Student: Which surface of the target does this nanobody cover? The target is a bacterial gamma-butyrobetaine hydroxylase-like N-terminal domain-containing protein.

Target sequence: MTENNFALFPNSLKKQGDDSLFIDWNDGHQGILGWKHLRGNCPCATCRDERDKPANPFHILKPSELVQPAPTSLVPVGHYAYRIVWNDGHDSGIYTLESLRALCQCQECIAKKTTT

Starting nanobody, numbered sequentially: QVQLVESGGGSVQAGGSLRLSCAASGNTSSIAEVGWFRQAPGKEREGVAALRTYYGYTYYADSVKGRFTVSLDNAKNTVYLQMNSLKPEDTALYYCAAMVMSRRGDFDYEYEYAYWGQGTQVTVSA

Structure prediction before any mutation:
């Protein structure tokens, strides 16, 4: 973000089908973010710590790990972020607008990350 | 509902200063951002400066950086635009506008500048 940025802002967010969040950004990007991708990249301290642990080949799945991640609500936080409440009861992740943009899975964003 | 009232416009000579005020009333907690816009005769309206209300981050058009400063007085629900080193090309009708978030469903949100003031004229003579 080194160019002239009148601040990056979503025009809208909405659920797209059962499996993704759609964001229409004010710069014209149309982002699609899978709920599984968002859950796996939850920014809260607990989730970051779990991602940093060594793999455990003897890990026993909890009941909540047997269901596909799905949101139960999307809650605005201070006009700068969204908190996602998950079907596994997890609700401590606050996704800033910048982090949602960084997690964008649209074809254009993926292509730019590989060519730039 | 949000109501916005601009004040502080007027005529000044080039190099002078003016401070515009944007007083907000109504459901002001719903405001995500306050923006200042201007429109000169025969031109499209352009963004000048903006203030995001939660962290107080400010943003400026290149043409006004270093000369204009936007600020917020929370106690008065008023956003200010301090305009220094004014130039004749700053002559325009200046508007403040409030960006609000609208909830369209459990997972559906929209952001837009939904509320606008009537505008205040700024005239800068050579």
């Amino acid at each position: 973000m080194t160019e002239n940025n009148f601040a990056l802002f979503p025009n809208s967010l909405k659920k797209q089908g059962d499996d993704s969040l759609f964001i229409d950004w004010n710069d014209g990007h149309q982002g699609i973010l899978g709920w599984k991708h968002l859950r796996g990249n939850c920014p809260c301290a607990t989730c970051r710590d779990e991602r940093d642990k060594p793999a455990n080949p003897f890990h026993i799945l909890k009941p909540s790990e047997l269901v596909q991640p799905a949101p139960t609500s999307l809650v605005p936080v201070g006009h700068y972020a969204y908190r996602i409440v998950w079907n596994d009861g997890h609700d401590s992740g606050i996704y800033t607008l910048e982090s949602l943009r960084a997690l964008c899975q649209c074809q254009e964003c993926i292509a730019k990350k590989t060519t730039t | 509902q949000v109501q916005l009232v601009e004040s502080g416009g007027g005529s000044v000579q080039a190099g002078g200063s003016l401070r515009l005020s944007c007083a907000a009333s109504g459901n002001t907690s719903s405001i995500a951002e306050v923006g200042w816009f201007r429109q000169a005769p025969g031109k499209e309206r352009e963004g000048v400066a903006a203030l995001r209300t939660y962290y107080g981050y400010t943003y400026y058009a290149d043409s006004v950086k270093g000369r204009f400063t936007v600020s917020l007085d929370n106690a008065k629900n008023t956003v200010y635009l301090q305009m220094n080193s004014l130039k004749p090309e700053d002559t325009a009708l200046y508007y403040c506008a409030a960006m609000v978030m609208s909830r369209r469903g459990d997972f559906d949100y929209e952001y837009e500048y939904a509320y606008w003031g009537q505008g205040t004229q700024v005239t800068v003579s050579a």

Tutor: It covers the target's N-terminal loop around Phe6 and Phe9, the strand from Asn11 to Lys15, and a neighbouring patch including Leu74, Pro76, His79 and Tyr82. All the structures and binding changes here are computed, not measured.

Student: If we introduce p.Ala32Tyr, p.Met101Asp, p.Asp108Leu and p.Tyr111Trp, should we expect improvement?

Tutor: No, expect a decline. Originally, binder Ala32 touches target His79, Met101 meets target Pro76, Asp108 hydrogen-bonds to target Lys15's backbone, and Tyr111 to target Tyr82. The mutant cannot be placed reliably, and no single edit can be blamed.

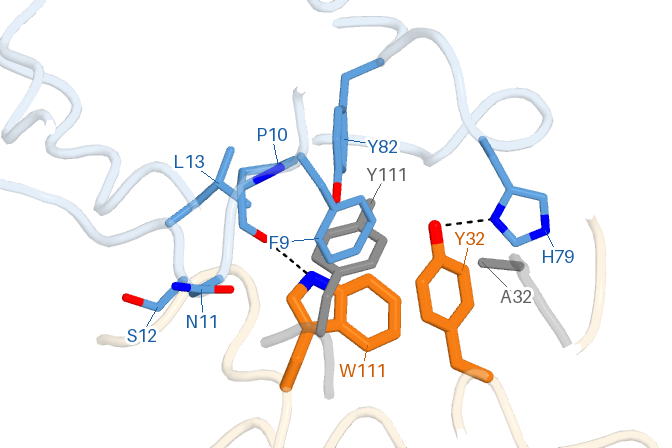
Binder edits p.Tyr111Trp and p.Ala32Tyr near target Phe9, His79 and Tyr82, with old side chains gray, new ones orange and target residues blue. Only one of the repeated predictions is pictured each time, with dashes for its possible hydrogen bonds; some don't hold up in repeat predictions, and the text doesn't count them.

Student: Following p.Met99Pro, how does binding compare with the working design?

Tutor: It is predicted to be worse. Met99, in the binder's CDR3, rests against target Phe9; with proline the docking is uncertain. Proline may shorten that hydrophobic reach or distort the loop.

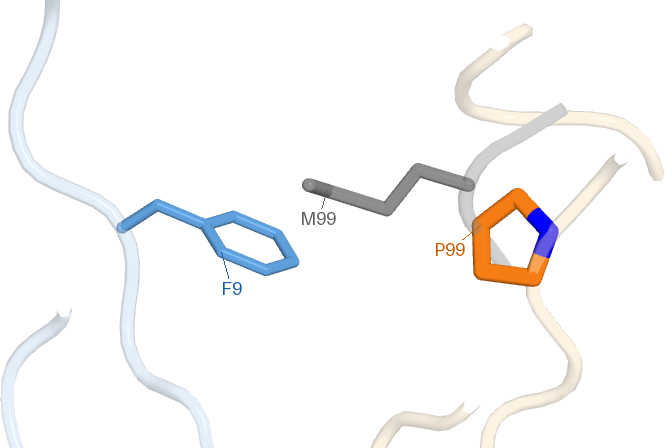
Binder edit p.Met99Pro beside target Phe9.

Student: Would you expect p.Phe107Asn to help engage the target?

Tutor: No, it should hinder engagement. The CDR3 phenylalanine lies against target Lys15 and the stretch from Pro71 to Leu74. The mutant has no dependable pose, plausibly because a small polar amide cannot replace that broad ring.

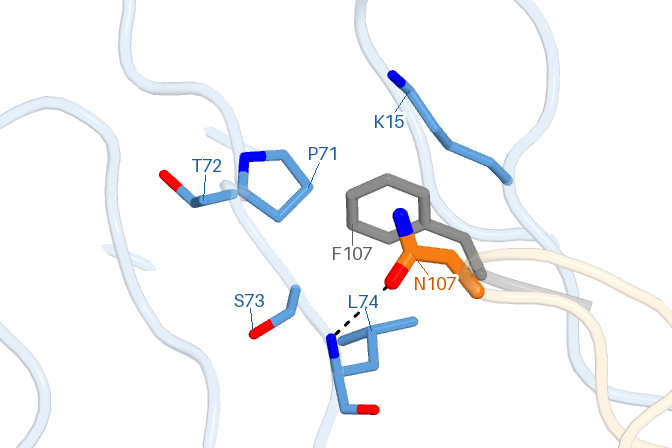
Binder edit p.Phe107Asn with target Lys15 and Pro71 to Leu74.

Student: Suppose I say that p.Ala32Tyr, p.Glu33Tyr, p.Met99Pro and p.Tyr113Pro together impair recognition. True?

Tutor: True, by prediction. In the binder, Ala32 meets target His79, Glu33 grazes target Phe9, and Tyr113 has no lasting contact. The mutant's placement is unclear. The proline at 99 is unfavourable alone, so we learn little about the others.

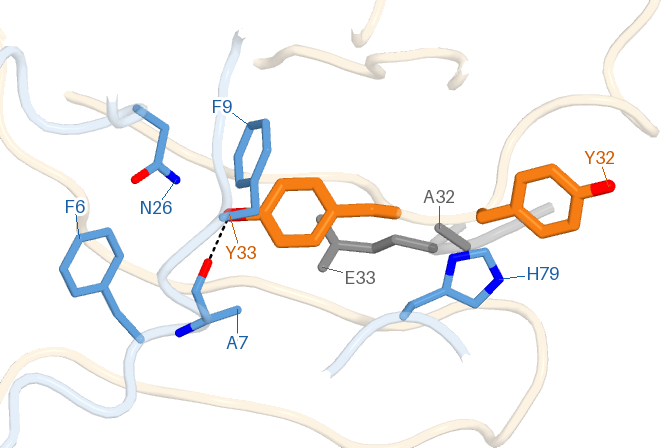
Binder edits p.Glu33Tyr and p.Ala32Tyr near target Phe6, Phe9 and His79.

Student: Do p.Glu33Trp, p.Arg52Val, p.Tyr55Ile and p.Asp108Val cost us any binding?

Tutor: Yes, a loss is predicted. They replace CDR2 side chains that touch target Phe9 and Tyr80, add bulk in CDR1, and remove the aspartate beside target Lys14. No trustworthy complex emerges to show which matters.

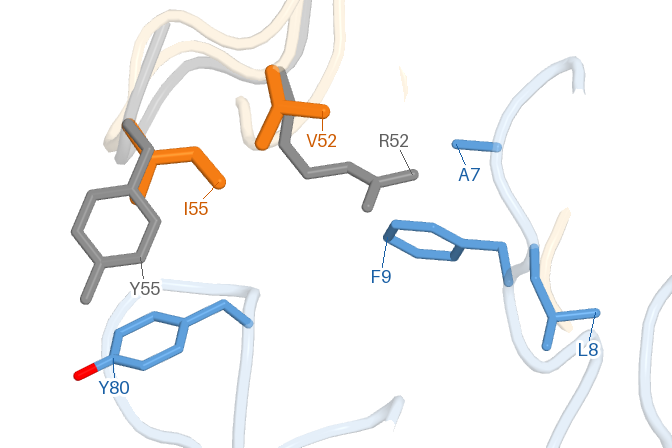
Binder edits p.Arg52Val and p.Tyr55Ile, laid onto the earlier pose, near target Phe9 and Tyr80.

Student: Should we expect improvement from p.Tyr109Trp with p.Tyr111Asp?

Tutor: No, expect weaker binding. These CDR3 tyrosines pair through their backbones with target Leu13 and Asn11, respectively, and both touch target Tyr82. The mutant's pose is unresolved. Extra bulk or a charge on this largely hydrophobic surface could each be responsible.

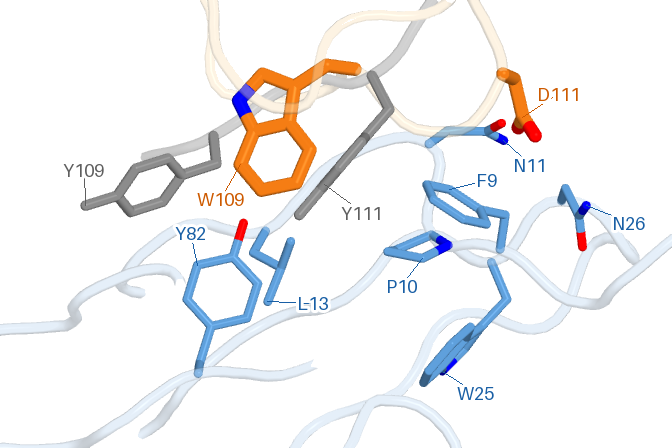
Binder edits p.Tyr109Trp and p.Tyr111Asp, laid onto the earlier pose, near target Phe9, Leu13 and Tyr82.

Student: How does p.Tyr109Ile compare with the working design?

Tutor: It is predicted to bind better, and becomes the working design. Isoleucine keeps the backbone pairing with target Leu13 and contacts with target Leu74, Pro76 and Tyr82, and now also nestles against Leu13. Tyrosine's hydrogen bond to target Leu74's backbone goes, but binder Arg103 supplies one, while binder Glu110 gains a salt bridge to target Lys14. A compact, strand-favouring hydrophobe seems to fit this spot.

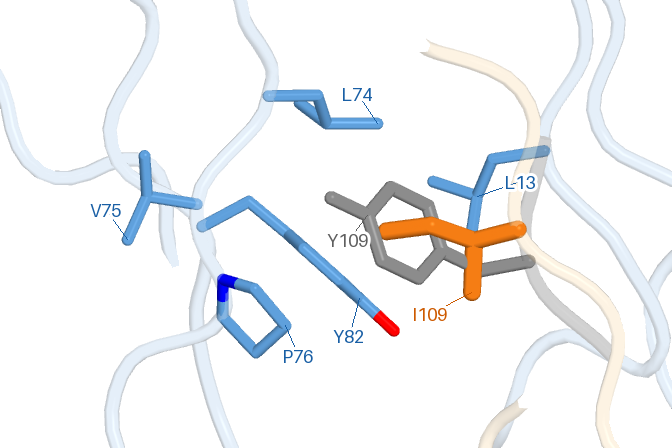
Binder edit p.Tyr109Ile among target Leu13, Leu74, Pro76 and Tyr82.

Student: Would p.Ser30Tyr, p.Ile31Leu, p.Tyr59Lys and p.Phe107Trp help engagement?

Tutor: No, they should hinder it greatly. Beforehand, binder Ser30 and Ile31 sit by target His79, Tyr59 touches target Phe6, and Phe107 fills a site including target Trp35 and Leu74. Afterwards there is no credible docking. Tryptophan might crowd that site, but any of the four could contribute.

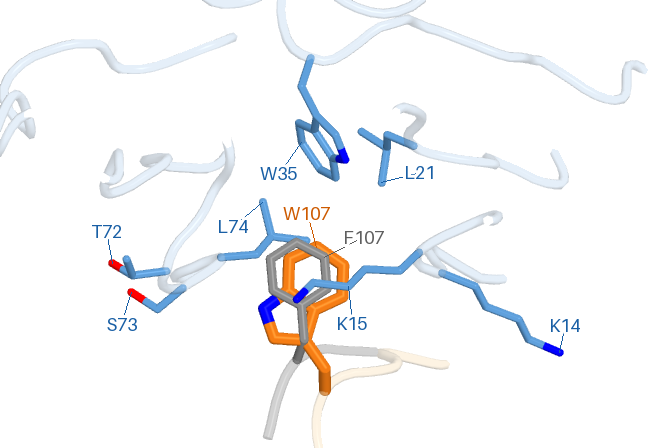
Binder edit p.Phe107Trp near target Lys15, Trp35 and Leu74.

Student: True or false: p.Glu33Arg impairs recognition?

Tutor: True, in the prediction. The CDR1 glutamate has no persistent target contact, whereas arginine reaches target Phe9. That added contact does not explain the decline.

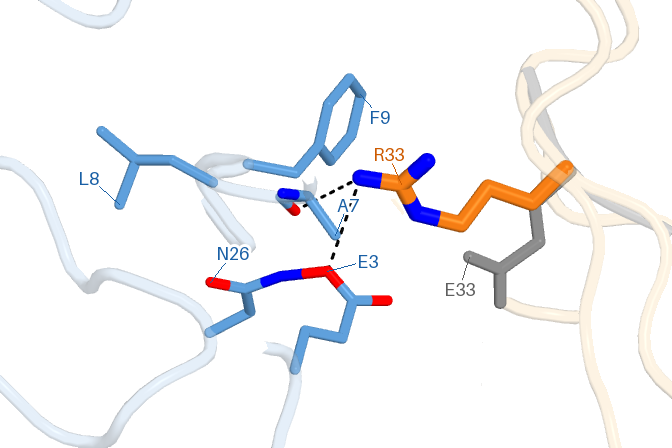
Binder edit p.Glu33Arg near target Glu3 and Phe9.

Student: Do p.Arg52Tyr and p.Tyr59Asp cost us anything?

Tutor: No, they bring a predicted gain, and both join the working design. In CDR2, position 52 trades contact with target Phe9 for target His79. Asp59 still touches target Phe6 and adds a hydrogen bond to target Ala7's backbone, where a carboxylate is a natural partner for an exposed amide. Binder framework residues Glu44 and Gly47 also pick up the target's N-terminus. The two edits' shares cannot be separated.

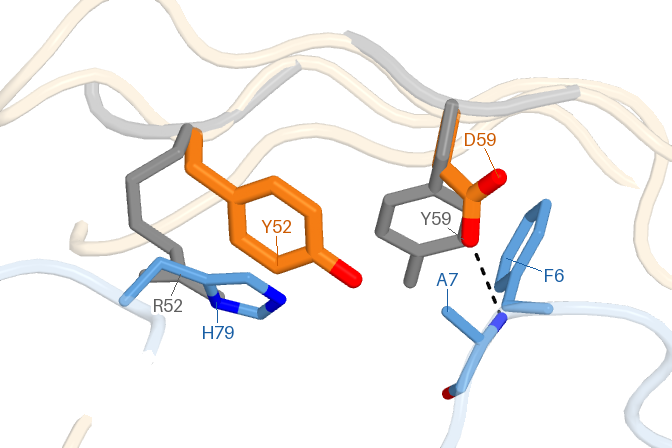
Binder edits p.Arg52Tyr and p.Tyr59Asp, with the old binder laid onto the new pose, near target Phe6, Ala7 and His79.

Student: If we introduce p.Glu33Arg, p.Asp108Glu, p.Glu110Ile and p.Glu112Lys, should the binder improve?

Tutor: Yes, improvement is expected, and all four carry forward. Binder Arg33 now forms a salt bridge with target Glu3. Glu108 stays against target Lys14 but lacks aspartate's hydrogen bond to target Lys15. Ile110 gives up the salt bridge to target Lys14 and only brushes the strand, while position 112 remains without steady contact. The framework contacts just gained disappear, though binder Ala61 meets target Asn5. Since the arginine alone is unfavourable in the earlier design, either its surroundings matter or its companions outweigh it.

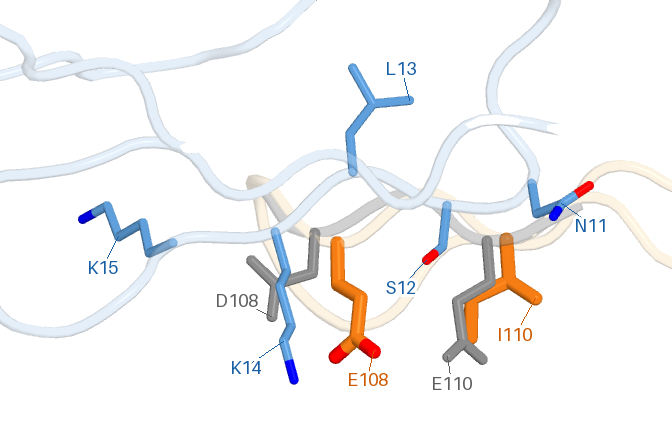
Binder edits p.Asp108Glu and p.Glu110Ile along target Asn11 to Lys15.

Student: Following p.Ala32Val and p.Tyr52Phe, how does binding compare?

Tutor: It is predicted to be better, so both are kept. Binder position 32 has no stable target contact before or after, and either ring at 52 touches target Phe9 and His79. The hydroxyl appears dispensable, but the contacts leave the gain unexplained.

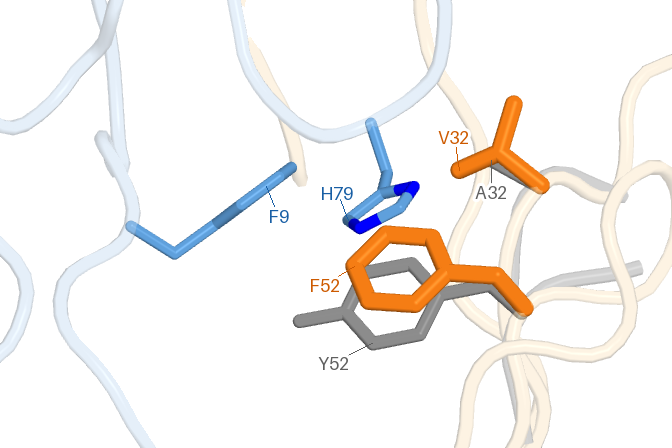
Binder edits p.Tyr52Phe and p.Ala32Val near target Phe9 and His79.

Student: Would you expect p.Arg33Lys to help?

Tutor: Yes, it should, and it enters the working design. By this stage binder Arg33 is modelled against target Phe6, whereas lysine makes the salt bridge to target Glu3. Binder Phe37 loses contact with target Met1. Lysine may place its charge better in this setting.

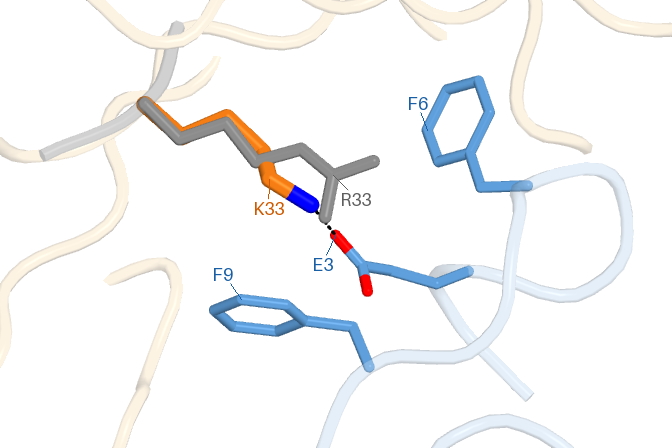
Binder edit p.Arg33Lys near target Glu3, Phe6 and Phe9.

Student: Is it true that p.Tyr111Met would impair recognition?

Tutor: True, and the predicted loss is large. Methionine preserves the backbone pairing with target Asn11 and still touches target Phe9, but loses the contact with target Pro10 and the hydrogen bond to target Tyr82. Binder Phe37 also leaves target Phe6. This suggests that the ring and its hydroxyl supply something a flexible hydrophobe cannot.

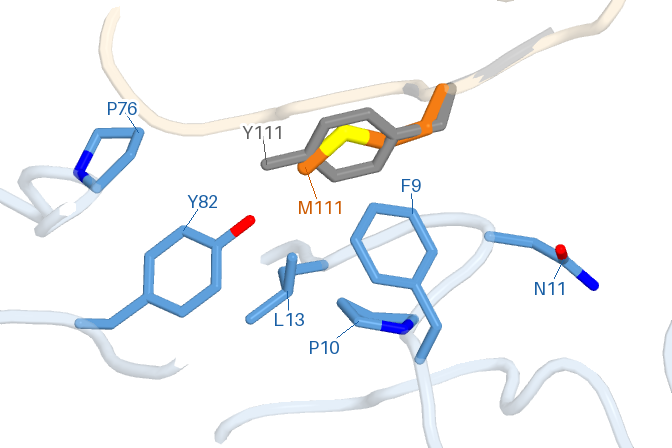
Binder edit p.Tyr111Met among target Phe9, Pro10, Asn11 and Tyr82.

Student: Does p.Ala50Phe cost us any binding?

Tutor: Yes, a loss is computed. The CDR2 alanine touches target Phe6, and phenylalanine reaches target Glu3 as well. Despite some new contacts elsewhere, binder Phe37 loses target Phe6, and binder Glu46 and Gly47 lose hydrogen bonds to target Asn5. The ring probably displaces the target's N-terminal loop.

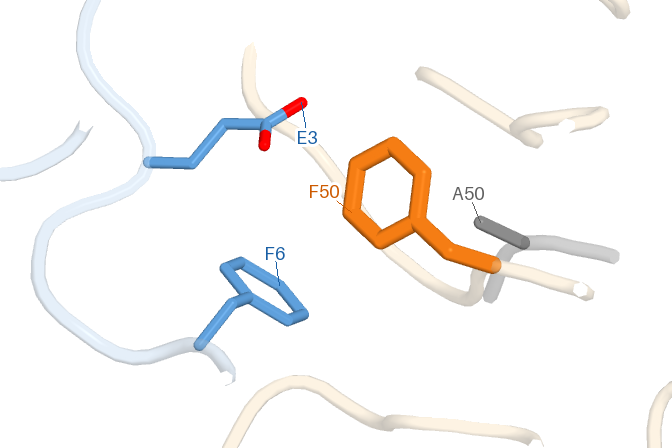
Binder edit p.Ala50Phe beside target Glu3 and Phe6.

Student: Which design comes out best overall?

Tutor: The working design reached with p.Arg33Lys, which is predicted to bind far better than the start, with a confidently modelled interface. Relative to the start it carries p.Ala32Val, p.Glu33Lys, p.Arg52Phe, p.Tyr59Asp, p.Asp108Glu, p.Tyr109Ile, p.Glu110Ile and p.Glu112Lys.

Final sequence: QVQLVESGGGSVQAGGSLRLSCAASGNTSSIVKVGWFRQAPGKEREGVAALFTYYGYTDYADSVKGRFTVSLDNAKNTVYLQMNSLKPEDTALYYCAAMVMSRRGDFEIIYKYAYWGQGTQVTVSA

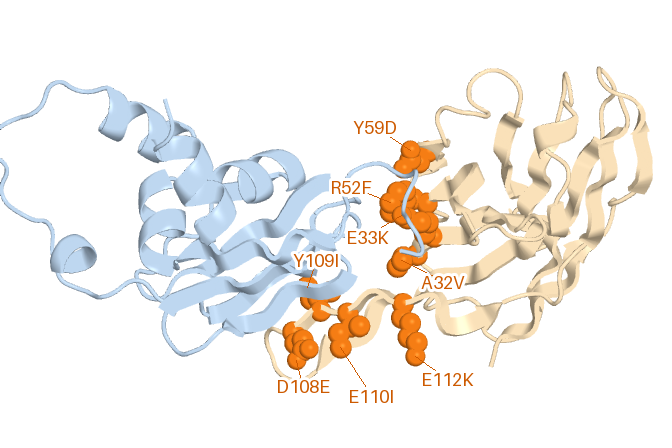
The final complex, with the target pale blue, the binder pale orange and side chains that differ from the start as orange spheres.

Student: So what does this target want from a binder?

Tutor: The predictions favour a CDR3 that pairs with the target's strand at Asn11 and Leu13. It should offer phenylalanine at 107 against target Pro71 to Leu74, a compact hydrophobe at 109, and tyrosine at 111 to cover target Phe9 and Pro10 and hydrogen-bond to target Tyr82.

Around the target's N-terminal loop, they favour binder Met99 against target Phe9, Lys33 opposite target Glu3, and a small residue at 50 that leaves room for target Phe6. An aromatic at binder 52 and aspartate at 59 also feature, though their support comes from combined edits.

They argue against proline at binder 99, asparagine at 107, methionine at 111 and bulk at 50. An added contact does not guarantee better predicted binding, especially when it unsettles existing ones.